Fitting a nanobody to a bacterial heat-shock protein

The surface of this heat-shock protein from Alphaproteobacteria poses an awkward chemical problem. Its sequence mixes hydrophobic residues with many charged ones, especially lysine. A binder has to bury greasy surface without stripping water from charges it cannot pair.

The target sequence: MKVFHVSIISKKTLSANHNRLDKWLWHARFFRTRGLAQQLCKKQIIRVNGVRVIKANTTIKKDDILTFPKGNKIIVIKIIEIPKTRLSAKNSISLFEEVKL

The starting nanobody, 123 residues long: QVQLQESGGGLVQAGGSLRLSCTASGRTFSTNAMGWFRQAPGKEREFVATVTAFIGMTDYADSVKGRFTISRDNAKNTVYLQMNSLKPEDTAVYYCAAKDRRYRNYLEPSYYWGQGTQVTVSS

The predicted pose of the binder on its target:
């Protein structure tokens, strides 16, 4: 039935917005899978402009400051670009700038 | 006035190893992502490897994965490329690059470039 498919698509339509936090973290190659990025968001340990995020589909924009742990490090980055499509490895480092603490 | 100076290039037989170094002078790049590119005769400059400033995230072109390792030492303002299991197709001028933090268009990224060092891999 198309209603169930539409419900799944409606959830993914919200997530298909290219400026979702979880999708961007995956595109910037901080995580190997989008599922890992979503798990981090659900733990409420990511901050966007100092405010703790509670949803994986949180919208981000250029110049937002993200703060989150990865391994033994605390990562602080500024969002430079939000790609419309997945990028190659050579271009993924252009999506953010590291912020010196 | 910024200069990136590569060293460690040379002639090596296939299967051999080289370690390239790139040292910045005139300013520090401790807050910039750094990388290596290469250009073979008659070809366009191509991406080889990159490393972020603080996080230490690395990425590689598929053609060099598992053979090349990029690293950096911010105290020495130096980035390295360890090249193992070299093949004749790795023959190229290798360029050190530092991402220009002032230029924010990811579709047309801007880099500070070194002058290059020749790597020649004989069969």
């Amino acid at each position: 039935m198309k209603v169930f498919h539409v419900s799944i698509i409606s959830k993914k339509t919200l997530s298909a917005n290219h400026n979702r936090l979880d999708k961007w973290l995956w595109h910037a190659r901080f995580f190997r899978t989008r599922g890992l990025a979503q798990q981090l968001c659900k733990k409420q340990i990511i901050r966007v402009n100092g405010v703790r995020v509670i949803k994986a589909n949180t919208t981000i924009k250029k110049d937002d400051i993200l703060t989150f742990p990865k391994g033994n490090k605390i990562i602080v980055i500024k969002i430079i670009e939000i790609p419309k499509t997945r990028l190659s490895a050579k271009n993924s480092i252009s999506l953010f700038e590291e912020v010196k603490l | 006035q910024v200069q990136l100076q590569e060293s460690g290039g040379g002639l090596v037989q296939a299967g051999g190893s080289l370690r390239l170094s790139c040292t910045a002078s005139g300013r520090t790049f401790s807050t910039n992502a750094m990388g290596w590119f290469r250009q073979a005769p008659g070809k366009e400059r191509e991406f080889v490897a990159t490393v972020t400033a603080f996080i230490g995230m690395t990425d590689y072109a598929d053609s060099v994965k598992g053979r090349f390792t990029i690293s950096r030492d911010n105290a020495k303002n130096t980035v390295y490329l360890q090249m193992n299991s070299l093949k004749p197709e790795d023959t190229a001028v290798y360029y050190c690059a530092a991402k220009d933090r002032r230029y924010r268009n990811y579709l047309e990224p801007s880099y500070y470039w070194g002058q290059g060092t020749q790597v020649t891999v004989s069969s």

Nothing here has been assayed, and every structure and effect on binding is a model's prediction. Residues are numbered sequentially along each chain, not by an antibody convention. Each candidate makes its substitutions in the template, the best design so far, and is compared with it.

Problem: The starting nanobody has no reliable pose, so its CDR2 residues F54 and I55 have no known partners. Would F54->I + I55->F leave binding unaffected?

Solution: No, predicted binding rises, and this becomes the template. Both residues now form backbone hydrogen bonds to target E98. I54 lies against target E98 and K100, while F55 covers I75, V76 and E98. This order of side chains may suit the target's strands better, though neither substitution can take sole credit.

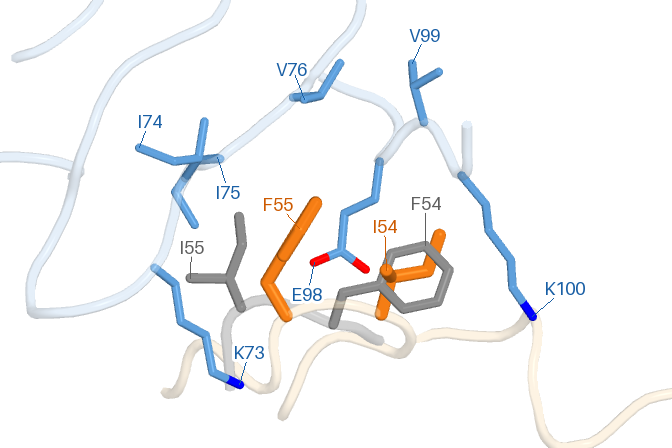
F54->I + I55->F near target I75, V76, E98 and K100, with old side chains gray, new ones orange and target residues blue. Throughout, dashed lines are the polar contacts of just the one model drawn; the description keeps to bonds found in a majority of the models.

Problem: Binder L107, in CDR3, makes no consistent contact with the target. Is L107->E likely to strengthen binding?

Solution: No, it is predicted to weaken it greatly, and the pose becomes uncertain. Contacts do not explain this, although the leucine might support its own loop.

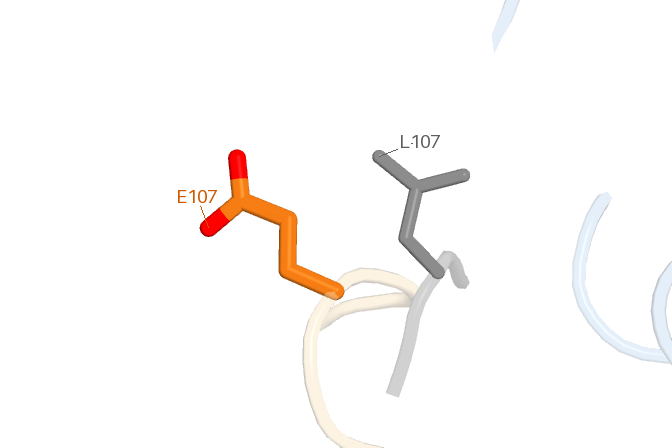
L107->E laid onto the template's pose, with no target residue close enough to draw.

Problem: Binder A33, in CDR1, grazes target I93, and Y111, in CDR3, grazes target K90. Does A33->P + Y111->F increase binding, decrease it or leave it unchanged?

Solution: Predicted binding increases, and both substitutions enter the template. P33 rests on target I93, and F111 on K90 and I93. Binder R101 also gains a salt bridge to target E97, and binder P109 settles against K90 and N91. Adding a proline ring and removing a hydroxyl plausibly make a better nonpolar partner for this helix.

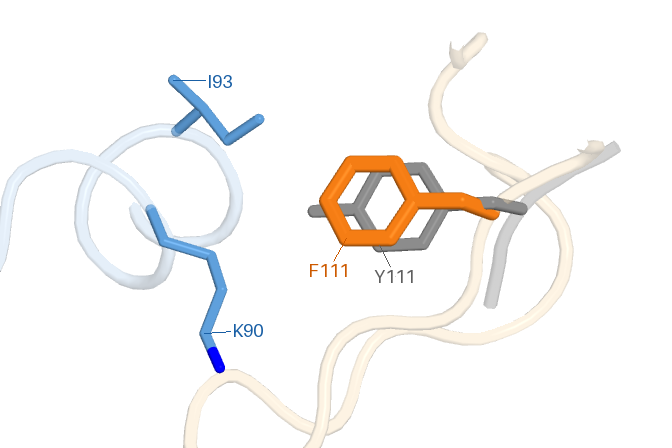
Y111->F beside target K90 and I93.

Problem: Binder M57, in CDR2, nestles among target F30, I75, F96 and E98, while F111 meets target K90 and I93. Is M57->K + F111->Q worth making?

Solution: Probably not, as predicted binding falls sharply. No dependable pose remains. Both substitutions put polar groups against largely hydrophobic surface, so either could be responsible.

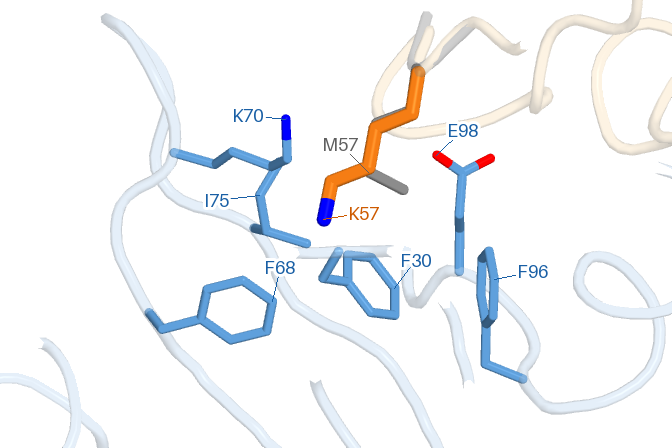
M57->K laid onto the template's pose, among target F30, I75, F96 and E98.

Problem: Take the same binder residues, M57 by target F30, I75, F96 and E98, and F111 by K90 and I93. What should M57->F + F111->Y do to binding?

Solution: Probably weaken it a great deal, and the model again cannot place the nanobody with confidence. A rigid ring at 57 may fit poorly, and the restored hydroxyl at 111 may be costly to bury.

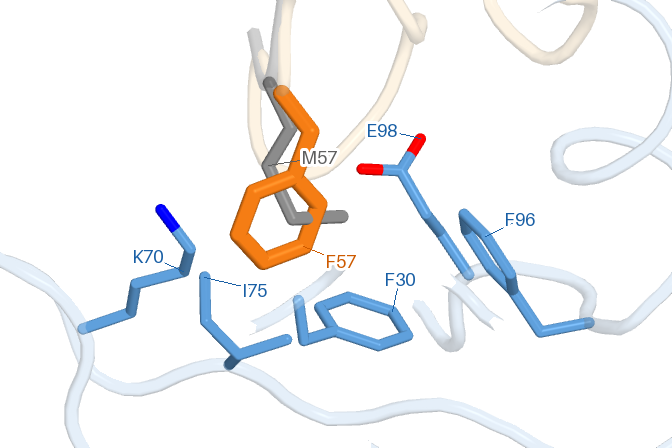
M57->F laid onto the template's pose, near target F30, K70, I75 and F96.

Problem: Binder Y106, in CDR3, lies across target E81, P83, L87 and L95. Would Y106->H leave binding unaffected?

Solution: No, the model predicts a steep drop. H106 gains a hydrogen bond to target E81 and still touches L87 and L95, but loses P83. Binder P33 and K99 also part from target I93 and S94, respectively. The new bond apparently cannot make up for a smaller, more polar ring.

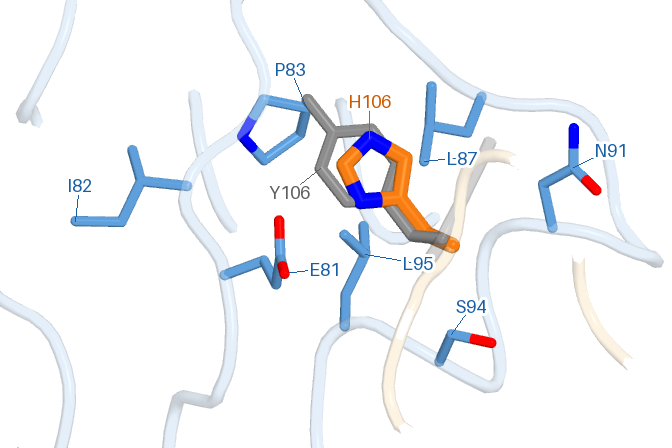
Y106->H beside target E81, P83, L87 and L95.

Problem: Binder M57 touches target F30, I75, F96 and E98. Is M57->V likely to strengthen binding?

Solution: No, it probably weakens it severely, leaving no trustworthy pose. Valine is hydrophobic too, but it is short and branched, and likely cannot reach as far into the cluster.

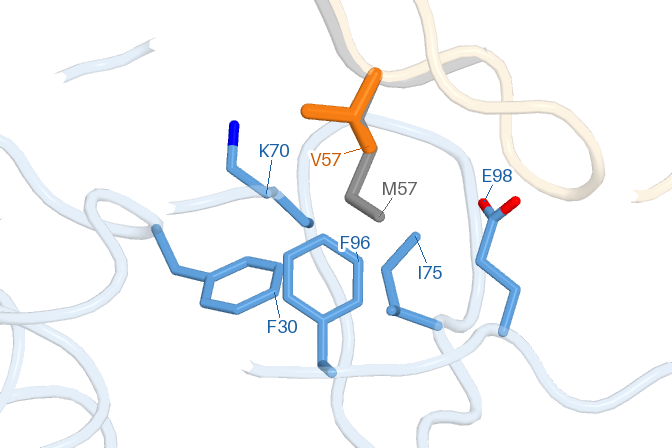
M57->V laid onto the template's pose, near target F30, I75, F96 and E98.

Problem: Binder D59, in CDR2, forms a salt bridge with target R29 and touches A89. Does D59->Q increase binding, decrease it or leave it unchanged?

Solution: Predicted binding is about unchanged, so the template keeps D59. Q59 hydrogen-bonds to the backbone of target R29 and lies against R29 and A89. Binder P33 loses target I93, F111 loses K90, and R104 loses a salt bridge to E97. A negative charge at 59 seems dispensable when another polar contact replaces it.

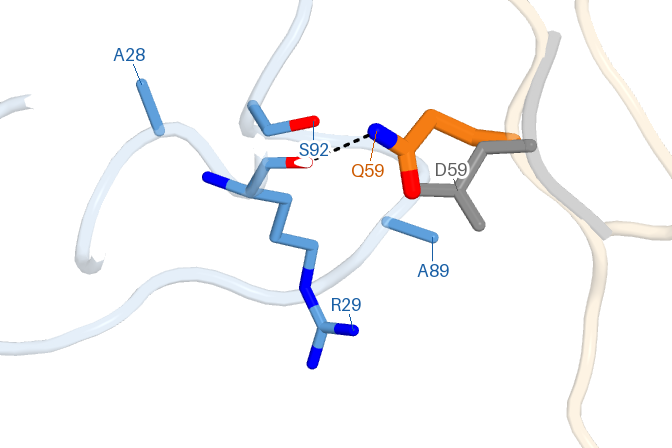
D59->Q beside target R29 and A89.

Problem: Binder F55 covers target I75, V76 and E98, with backbone hydrogen bonds to K73 and E98, and D59 pairs with target R29 beside A89. Is F55->D + D59->W worth making?

Solution: Probably not, since a large loss of binding is predicted. The pose shifts. D55 keeps the backbone bonds and touches target I75, but loses V76 and brings its negative charge close to E98. W59 bonds to the backbone of target A28 and R29 and spreads over R29, F30, S92, I93 and F96, while binder K99 and P109 lose S94 and K90. Repulsion and lost packing at 55 are plausible causes, but the tryptophan may contribute.

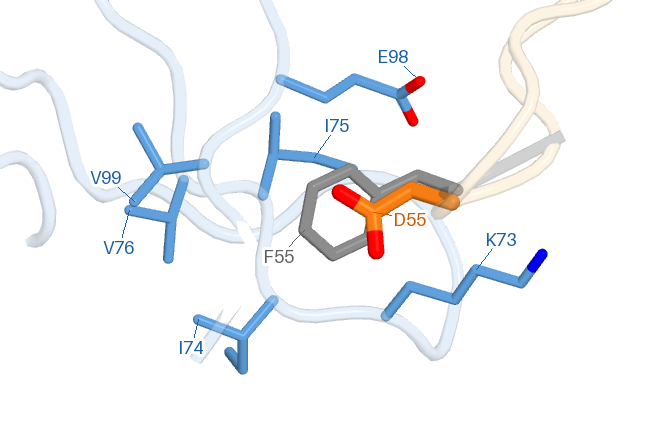
F55->D beside target K73, I75, V76 and E98.

Problem: Binder M57 sits against target F30, I75, F96 and E98. What should M57->F do on its own?

Solution: Probably weaken binding. F57 keeps target F30, I75 and F96 and reaches K70, but loses E98. The flexible methionine seems to fit better than a ring. The predicted loss is milder than with M57->F + F111->Y, suggesting that the tyrosine does harm of its own.

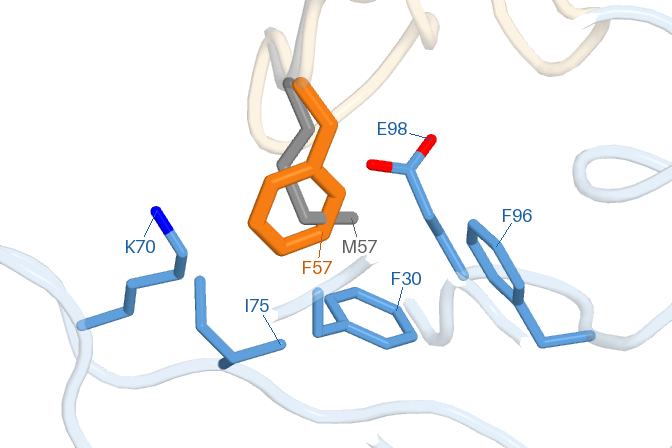
M57->F among target F30, K70, I75 and F96.

Problem: Binder I54 rests on target E98 and K100, and F55 on I75, V76 and E98, both with backbone hydrogen bonds to the target. Would I54->H + F55->H leave binding unaffected?

Solution: No, predicted binding drops heavily, and the pose is no longer reliable. Histidine offers the same backbone groups, so the loss suggests that hydrophobic side chains help hold this loop in place.

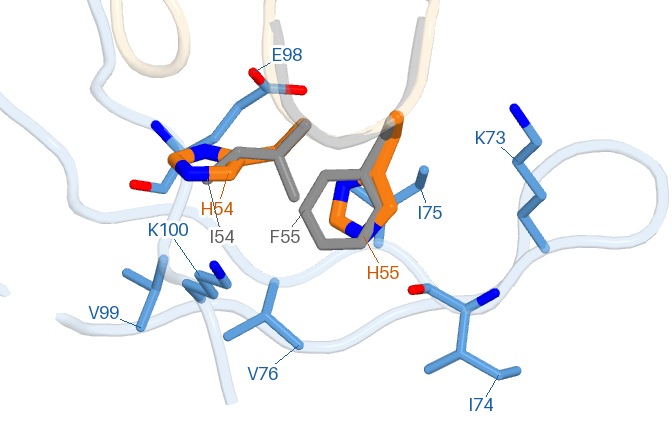
I54->H + F55->H laid onto the template's pose, near target I75, V76, E98 and K100.

Problem: Binder R101 forms a salt bridge with target E97, and L107 just brushes target N91. Is R101->M + L107->F likely to strengthen binding?

Solution: No, it is expected to weaken it greatly. The nanobody adopts a different pose, with M101 on target V76 and V99, and F107 on N49, G50 and I65. Either the missing salt bridge or the ring at 107 could have unsettled the earlier arrangement.

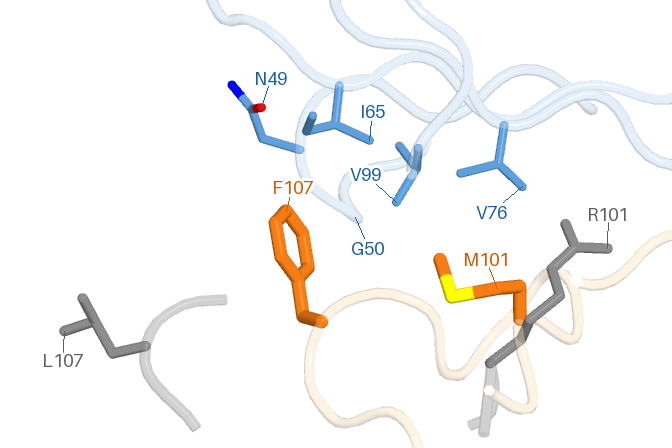
R101->M + L107->F, with the old binder laid onto the new pose, near target N49, G50, I65, V76 and V99.

Problem: Binder F55 covers target I75, V76 and E98, and Y106 covers target E81, P83, L87 and L95. Does F55->L + Y106->N increase binding, decrease it or leave it unchanged?

Solution: Predicted binding decreases sharply, with no convincing pose. Removing both aromatic rings probably gives up too much packing, though their shares cannot be separated.

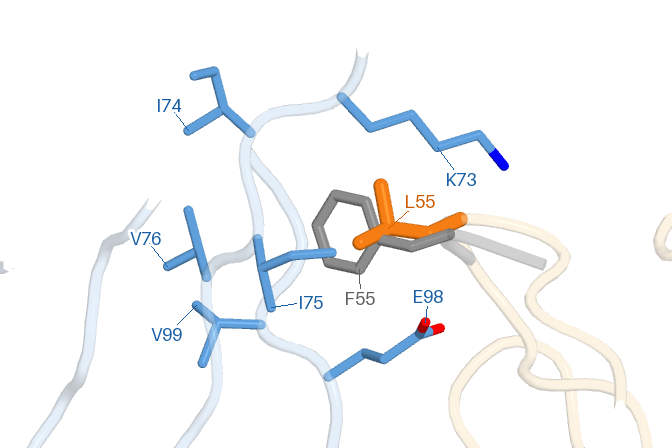
F55->L near target I75, V76 and E98.

Problem: Binder I54 touches target E98 and K100, and F55 touches I75, V76 and E98. Is I54->F + F55->I, which restores the starting order, worth making?

Solution: Probably not, for predicted binding falls a long way. Both residues make backbone bonds to target K73 and E98, and F54 lies on E98, V99 and K100. But I55 misses V76, binder T52 loses its packing on target F96 and E98, and binder M57 loses I75. The ring's position seems to matter for seating the whole loop.

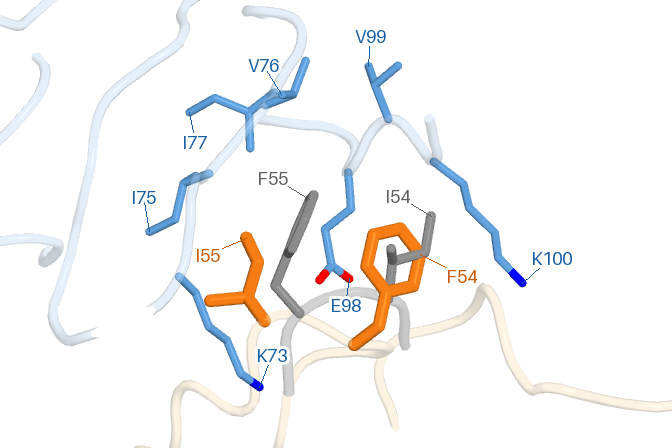
I54->F + F55->I beside target I75, V76, E98, V99 and K100.

Problem: Binder Y103, in CDR3, has no lasting contact with the target. What should Y103->N do to binding?

Solution: Probably strengthen it, and this candidate becomes the template. N103 makes no lasting contact either, but binder Y106 gains a backbone hydrogen bond to target N91. The benefit may be indirect, through the shape of the loop.

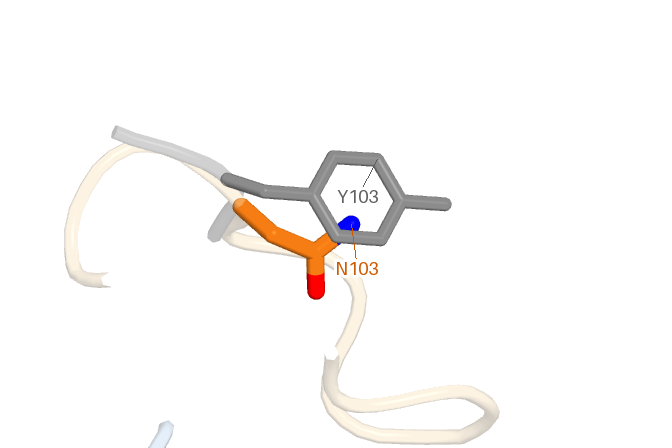
Y103->N, with no target residue close enough to draw.

Problem: Binder Y106 lies on target E81, P83, L87 and L95 and now has a backbone bond to N91. Would Y106->M leave binding unaffected?

Solution: No, predicted binding drops. M106 keeps all the same partners, so the contacts alone do not explain it. A broad, rigid ring may cover this patch better than a flexible chain.

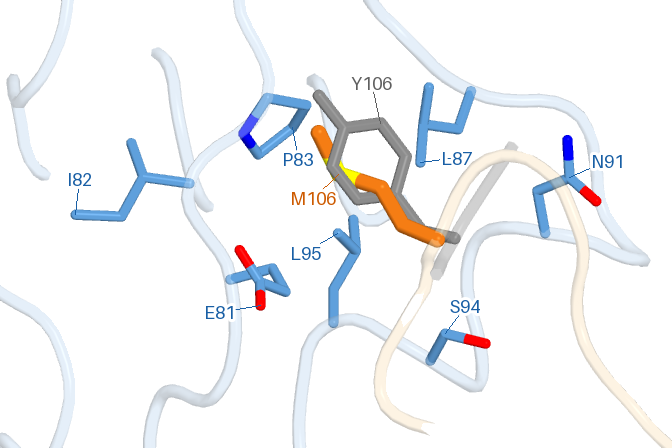
Y106->M beside target E81, P83, L87, N91 and L95.

Problem: In the template carrying N103, binder M57 still touches target F30, I75, F96 and E98. Is M57->F likely to strengthen binding here?

Solution: No, it probably weakens it. F57 again trades target E98 for K70 while keeping F30, I75 and F96. The preference for methionine appears to survive the change in CDR3.

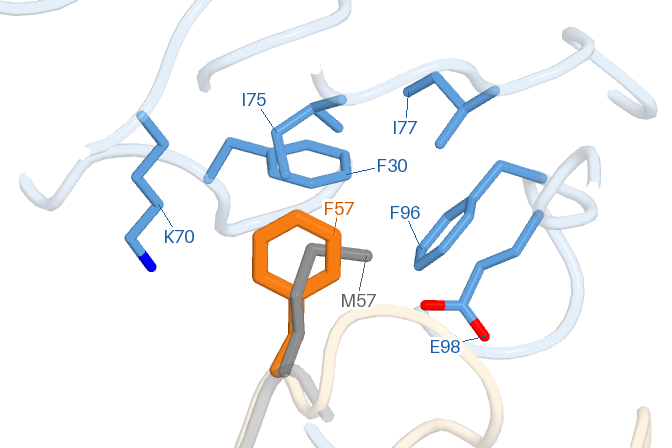
M57->F near target F30, K70, I75 and F96.

The best design overall carries A33->P + F54->I + I55->F + Y103->N + Y111->F. It has a confidently modelled interface and is predicted to bind far better than the starting nanobody.

Its sequence: QVQLQESGGGLVQAGGSLRLSCTASGRTFSTNPMGWFRQAPGKEREFVATVTAIFGMTDYADSVKGRFTISRDNAKNTVYLQMNSLKPEDTAVYYCAAKDRRNRNYLEPSFYWGQGTQVTVSS

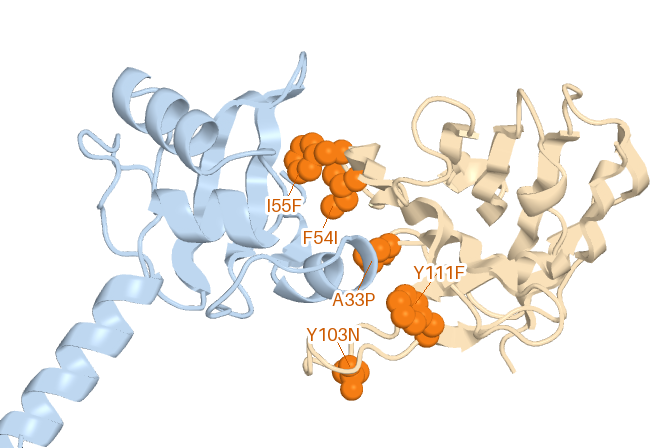
The final complex, with the target pale blue, the binder pale orange and side chains that differ from the start as orange spheres.

The predictions favor a binder that hydrogen-bonds to target K73 and E98 through its CDR2 backbone and surrounds those bonds with well-fitted hydrophobic side chains. That means isoleucine at binder position 54, phenylalanine at 55 over target I75 and V76, and a long, flexible methionine at 57 against F30, I75 and F96. Binder T52 and A53 add hydrogen bonds to target E98.

Around target A89, K90 and I93, the favored design offers nonpolar rings from P33, P109 and F111, backed by framework F37 and F47. The target patch of E81, P83, L87 and L95 prefers tyrosine at binder position 106. Binder R101 and D59 pair with target E97 and R29, though glutamine serves about as well at 59. Off the main contact surface, the predictions favor asparagine at 103 and keeping leucine at 107.

They argue against shortening or stiffening the side chain at 57, moving the ring from 55 to 54, and replacing the tyrosine at 106. Polar or charged groups at binder positions 54, 55, 57 and 111 also look best avoided, although those appear only in paired substitutions.